The target is a tail terminator protein from Alphaproteobacteria, with this sequence: MADKREQILVRLVEIAEAIPGIKTVERNPGQLDETVLPAIVILDADETADDADPGGPRGRPPFAPRRVGMTPEIYLMALAPTPEPGESSSAKLGPLINGMRAQFVKAVLTDASLREIVGTNGDIRYEGCATALARGRSMEAEMGVSFTFSYMLKPSDL

The starting design is a helical minibinder of 73 residues: MSRRLRSRRRILRSYIRDARQWERDGLLSRETAQSLIALLERAVASSSDELAYEATRAYKFGKQAARMASWHQ

Modelled complex:
């Protein structure tokens, strides 16, 4: 059995690539200033061990499974189309980025492969999003989307 | 104090340092950064698992906001 962290991150990229209209999907990119929008950017970010069984001076046995939570950083990025006559230049940014959020969040929460990877004792939790609509004079919208993927980490799986 | 609680408090203090840095760098507004720091400080002082979870979640949203802001500097 392969590393669950890596399997989840690979599957997230595949899910993002399957969303209609997405031009760019990048994992751990070095820079973003030439990224063709709309885009989804995935940073591997953090995996944190759960301290559900605190050890005394002797600690946990070596090789014991531990529950972990993995929280990749996922960013949705879009450029609004030219506004219609009488419409503010930013009127379409919210609906556009929220539409991307709805598609991506639905795809992640309903994906059978992700469900299988985390396993029966695992979970996929949507934590929410942080929206950064055009700050001032840009037609760009950006949104951080957060999930926690919970699974058991077994040394034999690595 | 347990080893788990000491370890958690160390992590939460590192989050406070990050939030202060983001405020200094202009990546979070003063109001947002100070609200996050206040919540993190409450979590450091507490043994509540719920408060620690809430503070960690807020920190991660702050981190995403700061990263998005950094793309425009």
């Amino acid at each position: 059995m392969a590393d669950k962290r890596e399997q989840i991150l690979v599957r997230l990229v595949e899910i993002a690539e399957a969303i209609p209209g997405i031009k760019t999907v990048e994992r751990n990119p070095g820079q973003l200033d030439e990224t063709v929008l709309p885009a989804i950017v995935i940073l591997d970010a953090d995996e944190t061990a759960d301290d559900a069984d605190p050890g005394g001076p002797r600690g946990r046995p070596p090789f014991a499974p531990r529950r972990v939570g993995m929280t990749p950083e996922i960013y949705l990025m879009a450029l609004a189309p030219t506004p219609e006559p009488g419409e503010s230049s930013s009127a379409k940014l919210g609906p556009l980025i929220n539409g991307m959020r709805a598609q991506f969040v639905k795809a992640v929460l309903t994906d059978a492969s992700l469900r299988e990877i985390v396993g029966t004792n695992g979970d996929i939790r949507y934590e929410g999003c942080a929206t950064a609509l055009a700050r001032g004079r840009s037609m760009e919208a950006e949104m951080g989307v957060s999930f926690t993927f919970s699974y058991m980490l077994k040394p034999s799986d690595l | 104090m347990s080893r788990r609680l000491r370890s958690r408090r160390r992590i939460l203090r590192s989050y406070i340092r990050d939030a202060r840095q983001w405020e200094r760098d202009g990546l979070l507004s003063r109001e947002t950064a100070q609200s996050l720091i206040a919540l993190l400080e409450r979590a450091v002082a507490s043994s509540s698992d719920e408060l620690a979870y809430e503070a960690t979640r807020a920190y991660k949203f702050g981190k995403q906001a700061a990263r998005m802001a950094s793309w425009h500097q």

The site lies mostly across the target's β-strands. It includes an uncharged patch around Tyr75, Met77, Gly128, Ala130 and Gly144, the acidic side chains of Asp46, Glu73, Glu127 and Glu142, and a loop carrying Asp51. The starting binder meets this surface mainly with its third helix, while its first helix reaches the loop.

All structures and binding outcomes here come from computer prediction, and none has been measured. Each mutant is made from the best design so far, called the incumbent, and is compared with it.

What does I11R, in the binder's first helix, do to the starting design? Predicted affinity rises, and the mutant becomes the incumbent. Ile11 has no lasting contact with the target, whereas the arginine rests against the target's Thr48. Arginine is longer and more flexible than isoleucine, so it probably spans a gap that the shorter side chain leaves open. Its positive charge may also suit this acidic part of the site.

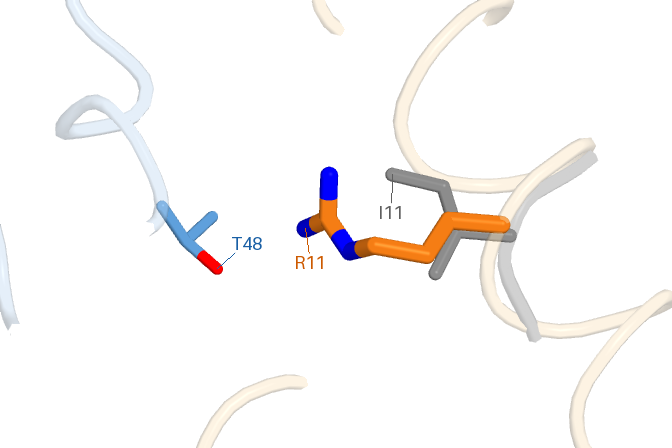
I11R is shown beside the target's Thr48, with the old side chain in gray, the new one in orange and the target in blue. Each close-up shows one of several predicted models, with close polar atoms joined by dashes; some don't hold up in repeat predictions, and the text doesn't count them.

How does arginine fare in the third helix, as W71R? Predicted affinity falls sharply, so Trp71 stays. The binder's tryptophan lies against the target's Leu32, Tyr75, Met77 and Glu142. Arginine keeps Leu32 and forms a salt bridge with Glu142, but gives up Tyr75 and Met77. The binder's Arg67 also loses its hydrogen bond and its packing with Tyr75. The broad ring seems both to cover a hydrophobic patch and to steady a neighbor, and a new charge pair does not make up for that.

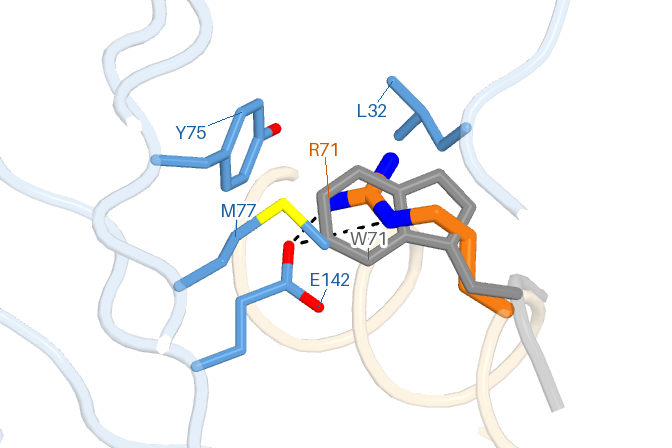
W71R is shown with the target's Leu32, Tyr75, Met77 and Glu142.

Does S35A, in the binder's second helix, make a difference? Predicted affinity stays about level, and the substitution is not kept. Neither serine nor alanine holds a contact with the target here. Alanine generally favors a helix more than serine does, but any such benefit goes unseen in this comparison.

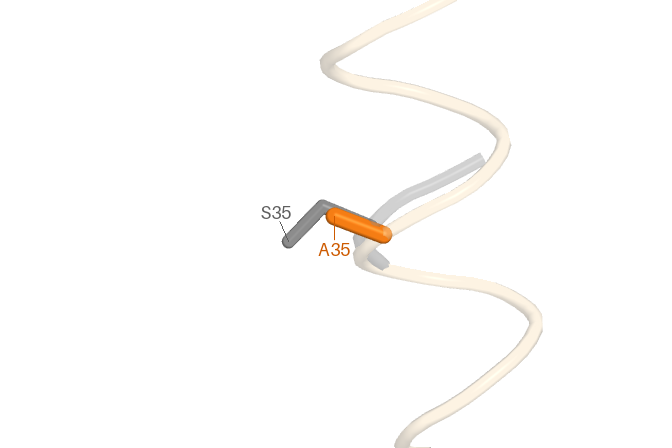
S35A is shown with no target residue near enough to draw.

What follows when R8K trades one positive side chain for another in the first helix? There is little change in predicted affinity, and the incumbent stands. The binder's Arg8 forms a salt bridge with the target's Asp51, while lysine finds no regular partner. The binder's Tyr53 also stops leaning on the target's Arg125. Both interactions appear dispensable, the salt bridge perhaps because water competes well for charges at the rim of an interface.

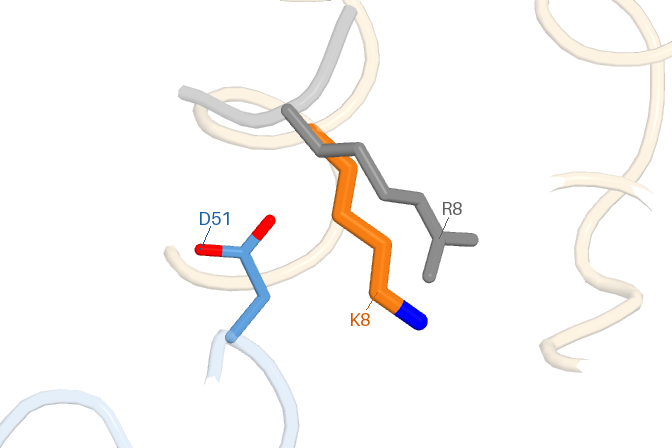
R8K is shown beside the target's Asp51.

And if K63H replaces a lysine in the third helix? The mutant is predicted to bind more weakly and is set aside. The binder's Lys63 makes a salt bridge with the target's Glu73, which histidine only grazes. Histidine is shorter and mostly uncharged at neutral pH, so it probably lacks both the reach and the charge for this pairing. Salt bridges that look alike in a structure, such as those of the binder's Arg8 and Lys63, need not be worth the same.

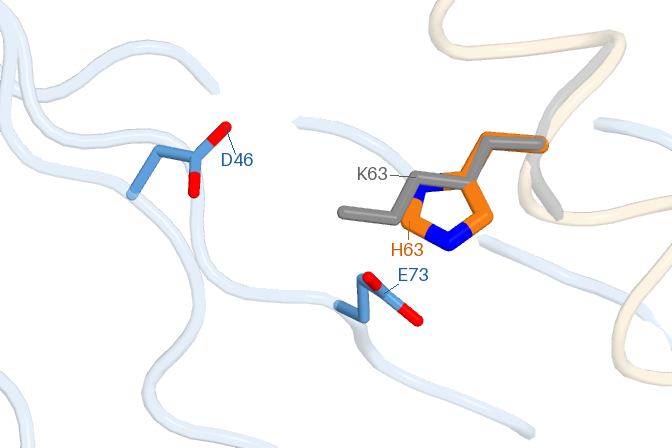
K63H is shown with the target's Asp46 and Glu73.

What comes of adding a hydroxyl to a third-helix ring with F61Y? A large fall in predicted affinity follows, and the mutant is dropped. The binder's Phe61 sits against the target's Glu127, Gly128, Cys129 and Ser146. Tyrosine exchanges that packing for a hydrogen bond to the backbone of Glu127.

The effects spread along the binder's helix. Its Gln64 gains a hydrogen bond to the target's Ser146 and its His72 meets the target's Arg135, while its Tyr53 and Met68 lose their packing against the target's Arg125 and Gly144, respectively. A likely reading is that accommodating the hydroxyl pulls the ring off a surface better suited to a nonpolar group.

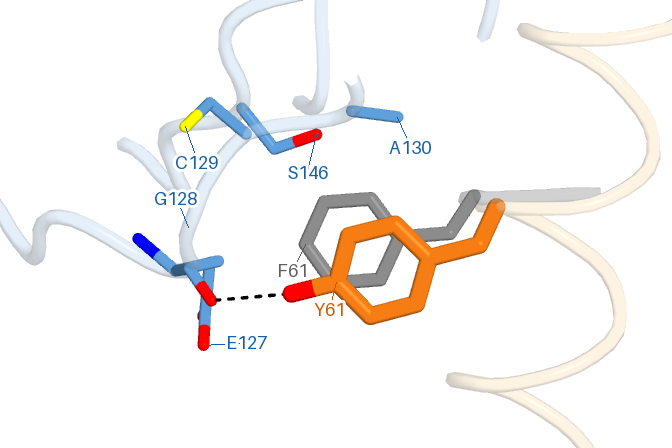
F61Y is shown with the target's Glu127, Gly128, Cys129, Ala130 and Ser146.

How does a large ring compare with the first helix's new arginine, in R11W? Predicted affinity falls, and Arg11 is retained. Tryptophan does not keep the contact with the target's Thr48 or settle anywhere else on the target. The incumbent's salt bridge from binder Lys60 to target Asp46 disappears too. Size alone does not seem to be what arginine supplies.

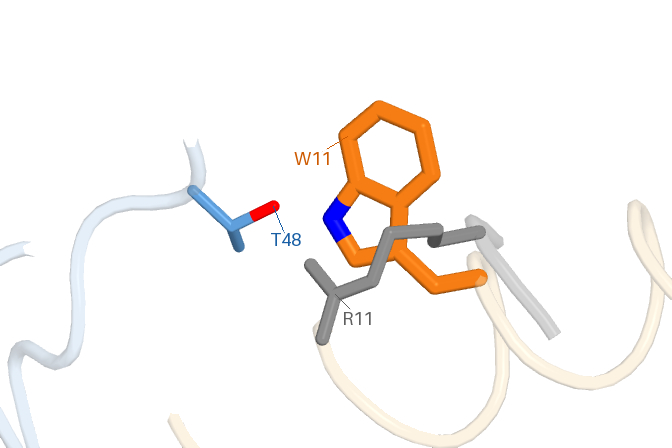
R11W is shown beside the target's Thr48.

What about the smaller ring of R11F? This also lowers predicted affinity, leaving the incumbent in place. Phenylalanine has no stable contact with the target's Thr48, and the binder's Tyr53 no longer rests on the target's Arg125. Isoleucine, tryptophan and phenylalanine all trail arginine at binder position 11, which suggests that flexible reach, positive charge or both count for more here than hydrophobic surface.

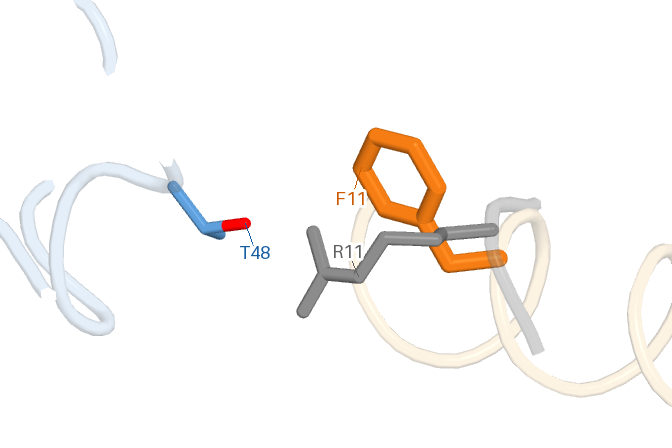
R11F is shown beside the target's Thr48.

Where does K63Y leave the design? Predicted affinity drops steeply, and the binder keeps Lys63. Tyrosine does touch the target's Glu73, but it cannot form the salt bridge. Other links fail with it: binder Lys60 loses its salt bridge to target Asp46, binder Gln64 its hydrogen bond to the backbone of target Val145, and binder Tyr53 its packing against target Arg125. Taken with the histidine mutant, this points to a need for positive charge at position 63, and the rigid ring may disturb its neighbors as well.

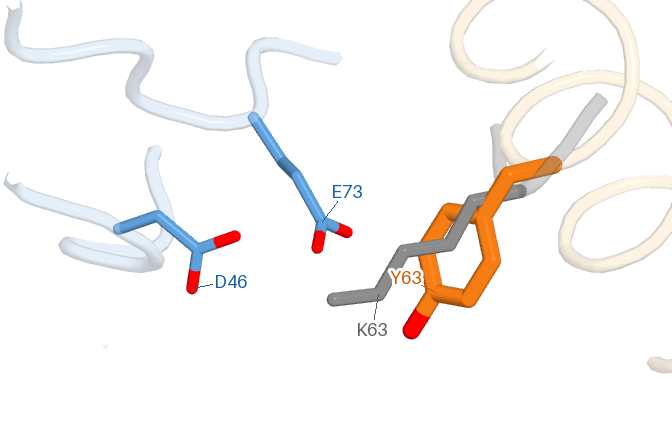
K63Y is shown with the target's Asp46 and Glu73.

What happens when Q64M swaps an amide for a nonpolar side chain in the middle of the interface? Predicted affinity rises, making I11R+Q64M the incumbent. The binder's Gln64 hydrogen-bonds to the backbone of the target's Ile74 and Val145 and touches Tyr75 and Gly144. Methionine forfeits the hydrogen bonds but nestles against the target's Glu73, Tyr75, Gly144 and Val145. An amide must shed water to enter an interface, and its new bonds may do little more than repay that cost. Methionine, similar in length, probably fills the space more cheaply.

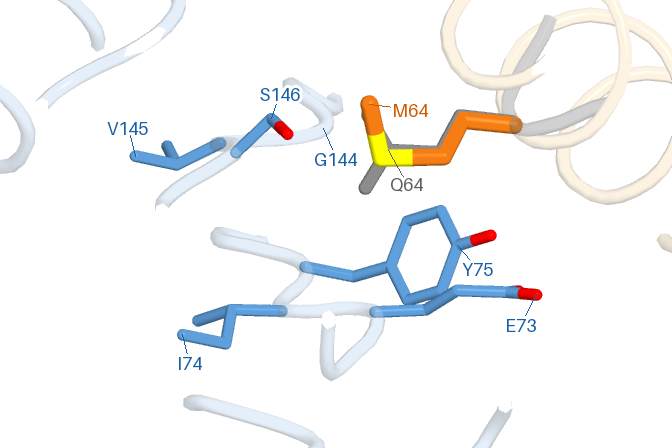
Q64M is shown among the target's Glu73, Ile74, Tyr75, Gly144, Val145 and Ser146.

With methionine now a helical turn away, how does F61Y behave? Once more predicted affinity falls, though less severely, and the substitution is rejected. The binder's Tyr61 again hydrogen-bonds to the backbone of the target's Glu127. This time it stays against Glu127 and Gly128, but it still loses Cys129 and Ser146, and the binder's Met64 slips off the target's Glu73. A loss in both backgrounds strengthens the inference that the hydroxyl fits poorly here.

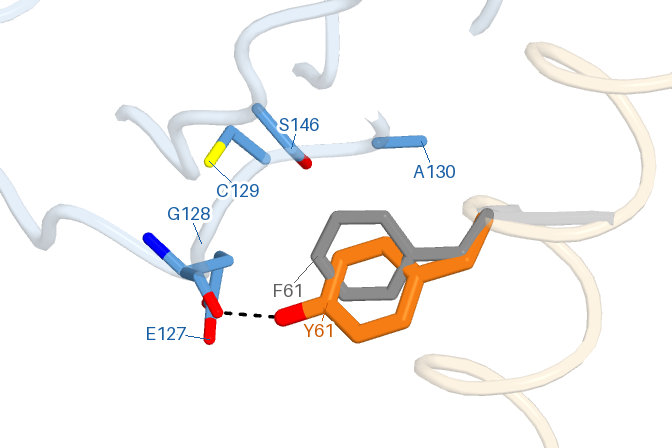
F61Y is shown in the Met64 background with the target's Glu127, Gly128, Cys129, Ala130 and Ser146.

Does the next position along the helix respond to G62A? The mutant and the incumbent are about equal in predicted affinity, so Gly62 remains. Neither glycine nor alanine engages the target in a sustained way. Successive residues in a helix point about 100 degrees apart, so a position can lie between interface residues and still contribute no contact of its own.

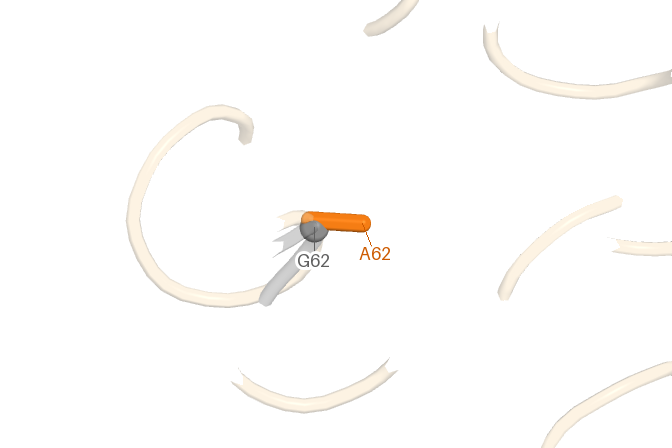
G62A is shown with no target residue close enough to include.

What is the effect of R4W, near the start of the first helix? Predicted affinity hardly moves, and the incumbent is unchanged. The binder's Arg4 lies along Asp51 and Ala52 in the target's loop, while tryptophan touches only Asp51. Removing a positive charge next to an aspartate might look costly, but this arginine has no salt bridge to lose.

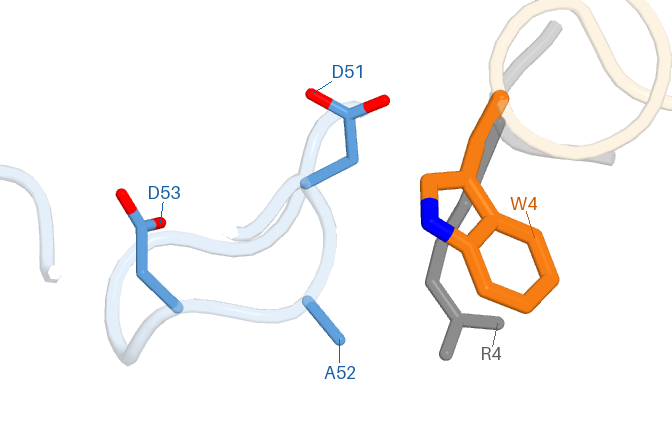
R4W is shown with the target's Asp51, Ala52 and Asp53.

What if M64A trims the binder's methionine to a methyl group? Predicted affinity goes down, and Met64 is kept. Alanine still reaches the target's Tyr75 but loses Glu73, Gly144 and Val145. With both glutamine and alanine behind methionine, the position appears to favor a side chain that is nonpolar and also long enough to fill the space over the target's strands.

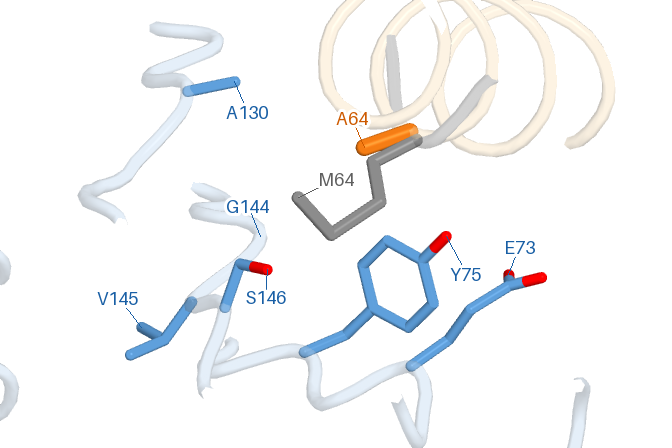
M64A is shown with target residues including Glu73, Tyr75, Gly144 and Val145.

How does the first helix take a histidine, in R4H? No clear shift in predicted affinity results, and the substitution is not carried forward. Like tryptophan, histidine keeps the contact with the target's Asp51 and lets go of Ala52. Quite different side chains thus perform alike at binder position 4, as might be expected of a peripheral contact with a loop.

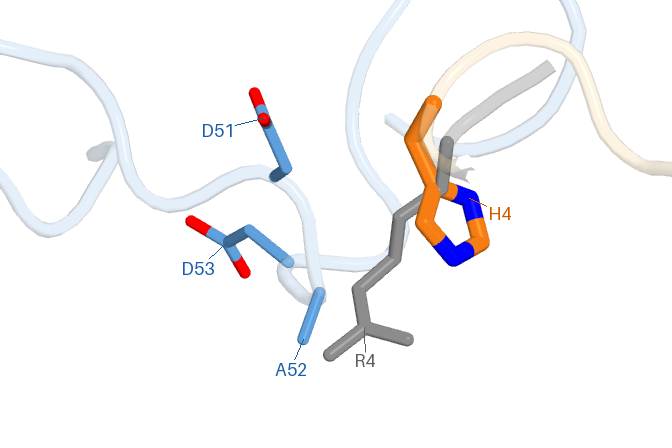
R4H is shown with the target's Asp51, Ala52 and Asp53.

What does F61I bring, with a branched side chain in place of the ring? It raises predicted affinity, and the incumbent becomes I11R+F61I+Q64M. Where the binder's Phe61 touches the target's Glu127, Gly128, Cys129 and Ser146, isoleucine sits on Gly128 and Ala130. Nearby, the binder's Tyr53 comes to rest against the target's Glu127, while the binder's Arg57 loses both its salt bridge to that glutamate and its hydrogen bond to the same residue's backbone.

A simple tally of contacts would not anticipate this result. One possibility is that a compact nonpolar group fits the low surface formed by glycine and alanine better than either aromatic ring does.

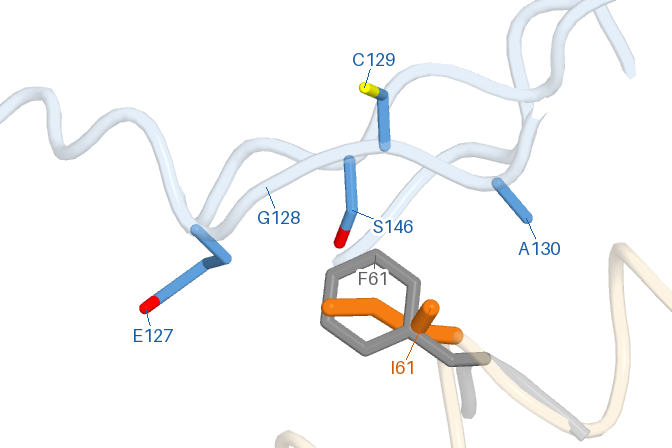
F61I is shown with the target's Glu127, Gly128, Cys129, Ala130 and Ser146.

A turn earlier in the same helix, what does R57Y do? Predicted affinity falls by a wide margin, so Arg57 stays. In the incumbent, this binder arginine lies against the target's Glu127 and close to the like charge of the target's Arg125. Tyrosine removes that apparent repulsion and still touches Glu127, and the binder's Ile61 even gains contact with the target's Cys129. These contacts do not explain the loss. Longer-range attraction between arginine and the acidic site could matter, but that is conjecture.

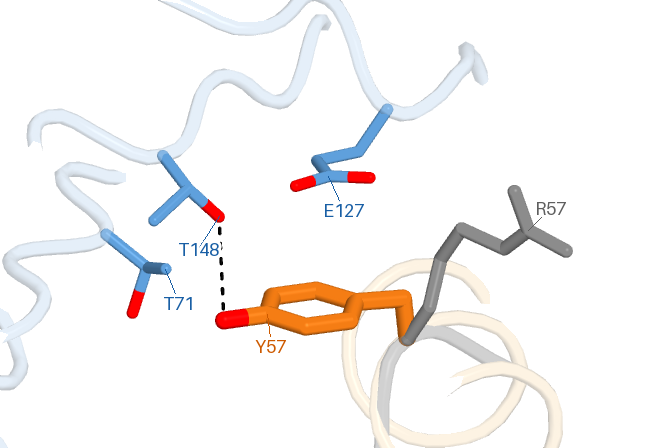
R57Y is shown with the target's Thr71, Glu127 and Thr148.

Does reversing a charge in the second helix with R42D alter the picture? Predicted affinity is essentially the same, and the incumbent holds. Binder position 42 has no persistent contact with the target as either arginine or aspartate, so its charge is probably too remote to have much influence.

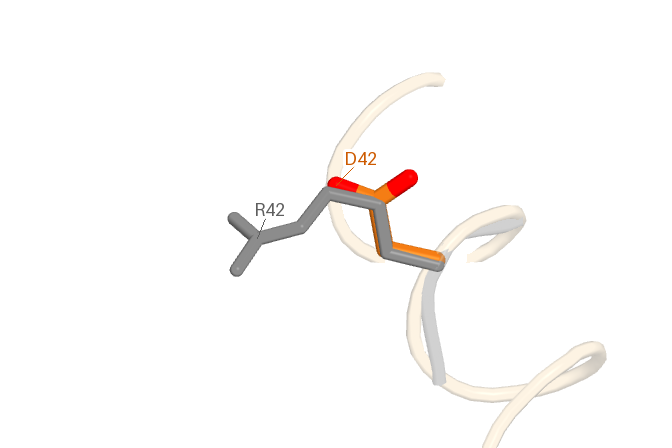
R42D is shown with no target residue within drawing distance.

What results from R3L, close to the binder's amino terminus? The mutant roughly matches the incumbent in predicted affinity and is not adopted. The binder's Arg3 has no regular target partner. With leucine there, binder residues 3 and 4 both form backbone hydrogen bonds with the target's Asp53. Bonds between a chain end and a loop may gain about as much as they cost in lost freedom and displaced water.

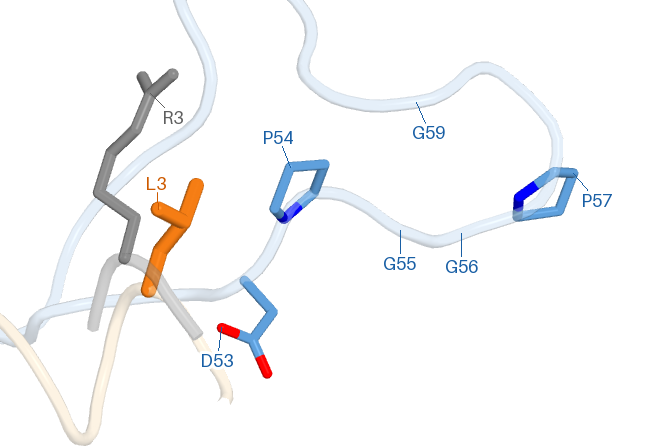
R3L is shown beside the target loop that includes Asp53, Pro54, Gly55 and Gly56.

The best design overall is I11R+F61I+Q64M. Its predicted affinity is far above that of the starting design, and its interface is modelled with confidence.

Its sequence is: MSRRLRSRRRRLRSYIRDARQWERDGLLSRETAQSLIALLERAVASSSDELAYEATRAYKIGKMAARMASWHQ

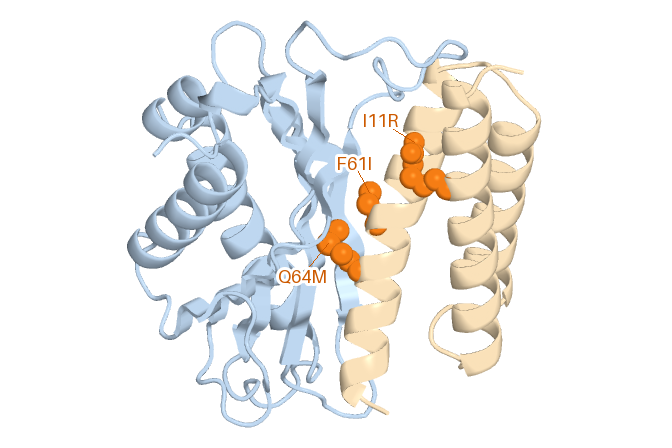
The final complex is shown with the target in pale blue, the binder in pale orange and the side chains of I11R+F61I+Q64M as orange spheres.

For this target, the predictions favor a helix that lays nonpolar side chains across the strands. Binder position 61 does best with a compact isoleucine over the target's Gly128 and Ala130, and position 64 with a long, flexible methionine against the target's Tyr75, Gly144 and Val145. Position 71 favors a broad tryptophan over the target's Leu32, Tyr75 and Met77. The binder's Met68 is part of the same patch, though no mutant tests it.

Around that center, the predictions favor long, positively charged binder side chains: Lys63 pairing with the target's Asp46 and Glu73, Arg57 beside its Glu127, and Arg11 reaching its Thr48. The binder's Tyr53, Lys60, Arg67 and His72 add polar links to the target's Glu127, Asp46, Glu73 and Glu142, respectively, although their individual worth is untested. Binder positions 3, 4, 8, 35, 42 and 62 tolerate the substitutions tried without benefiting from them.

The changes to avoid in the binder, by these predictions, are tyrosine at 57 or 61, a ring in place of Arg11 or Lys63, a very short side chain at 64, and arginine in place of Trp71. At the center of this site, a well-fitted nonpolar side chain is repeatedly predicted to be worth more than a hydrogen bond or salt bridge made in its place.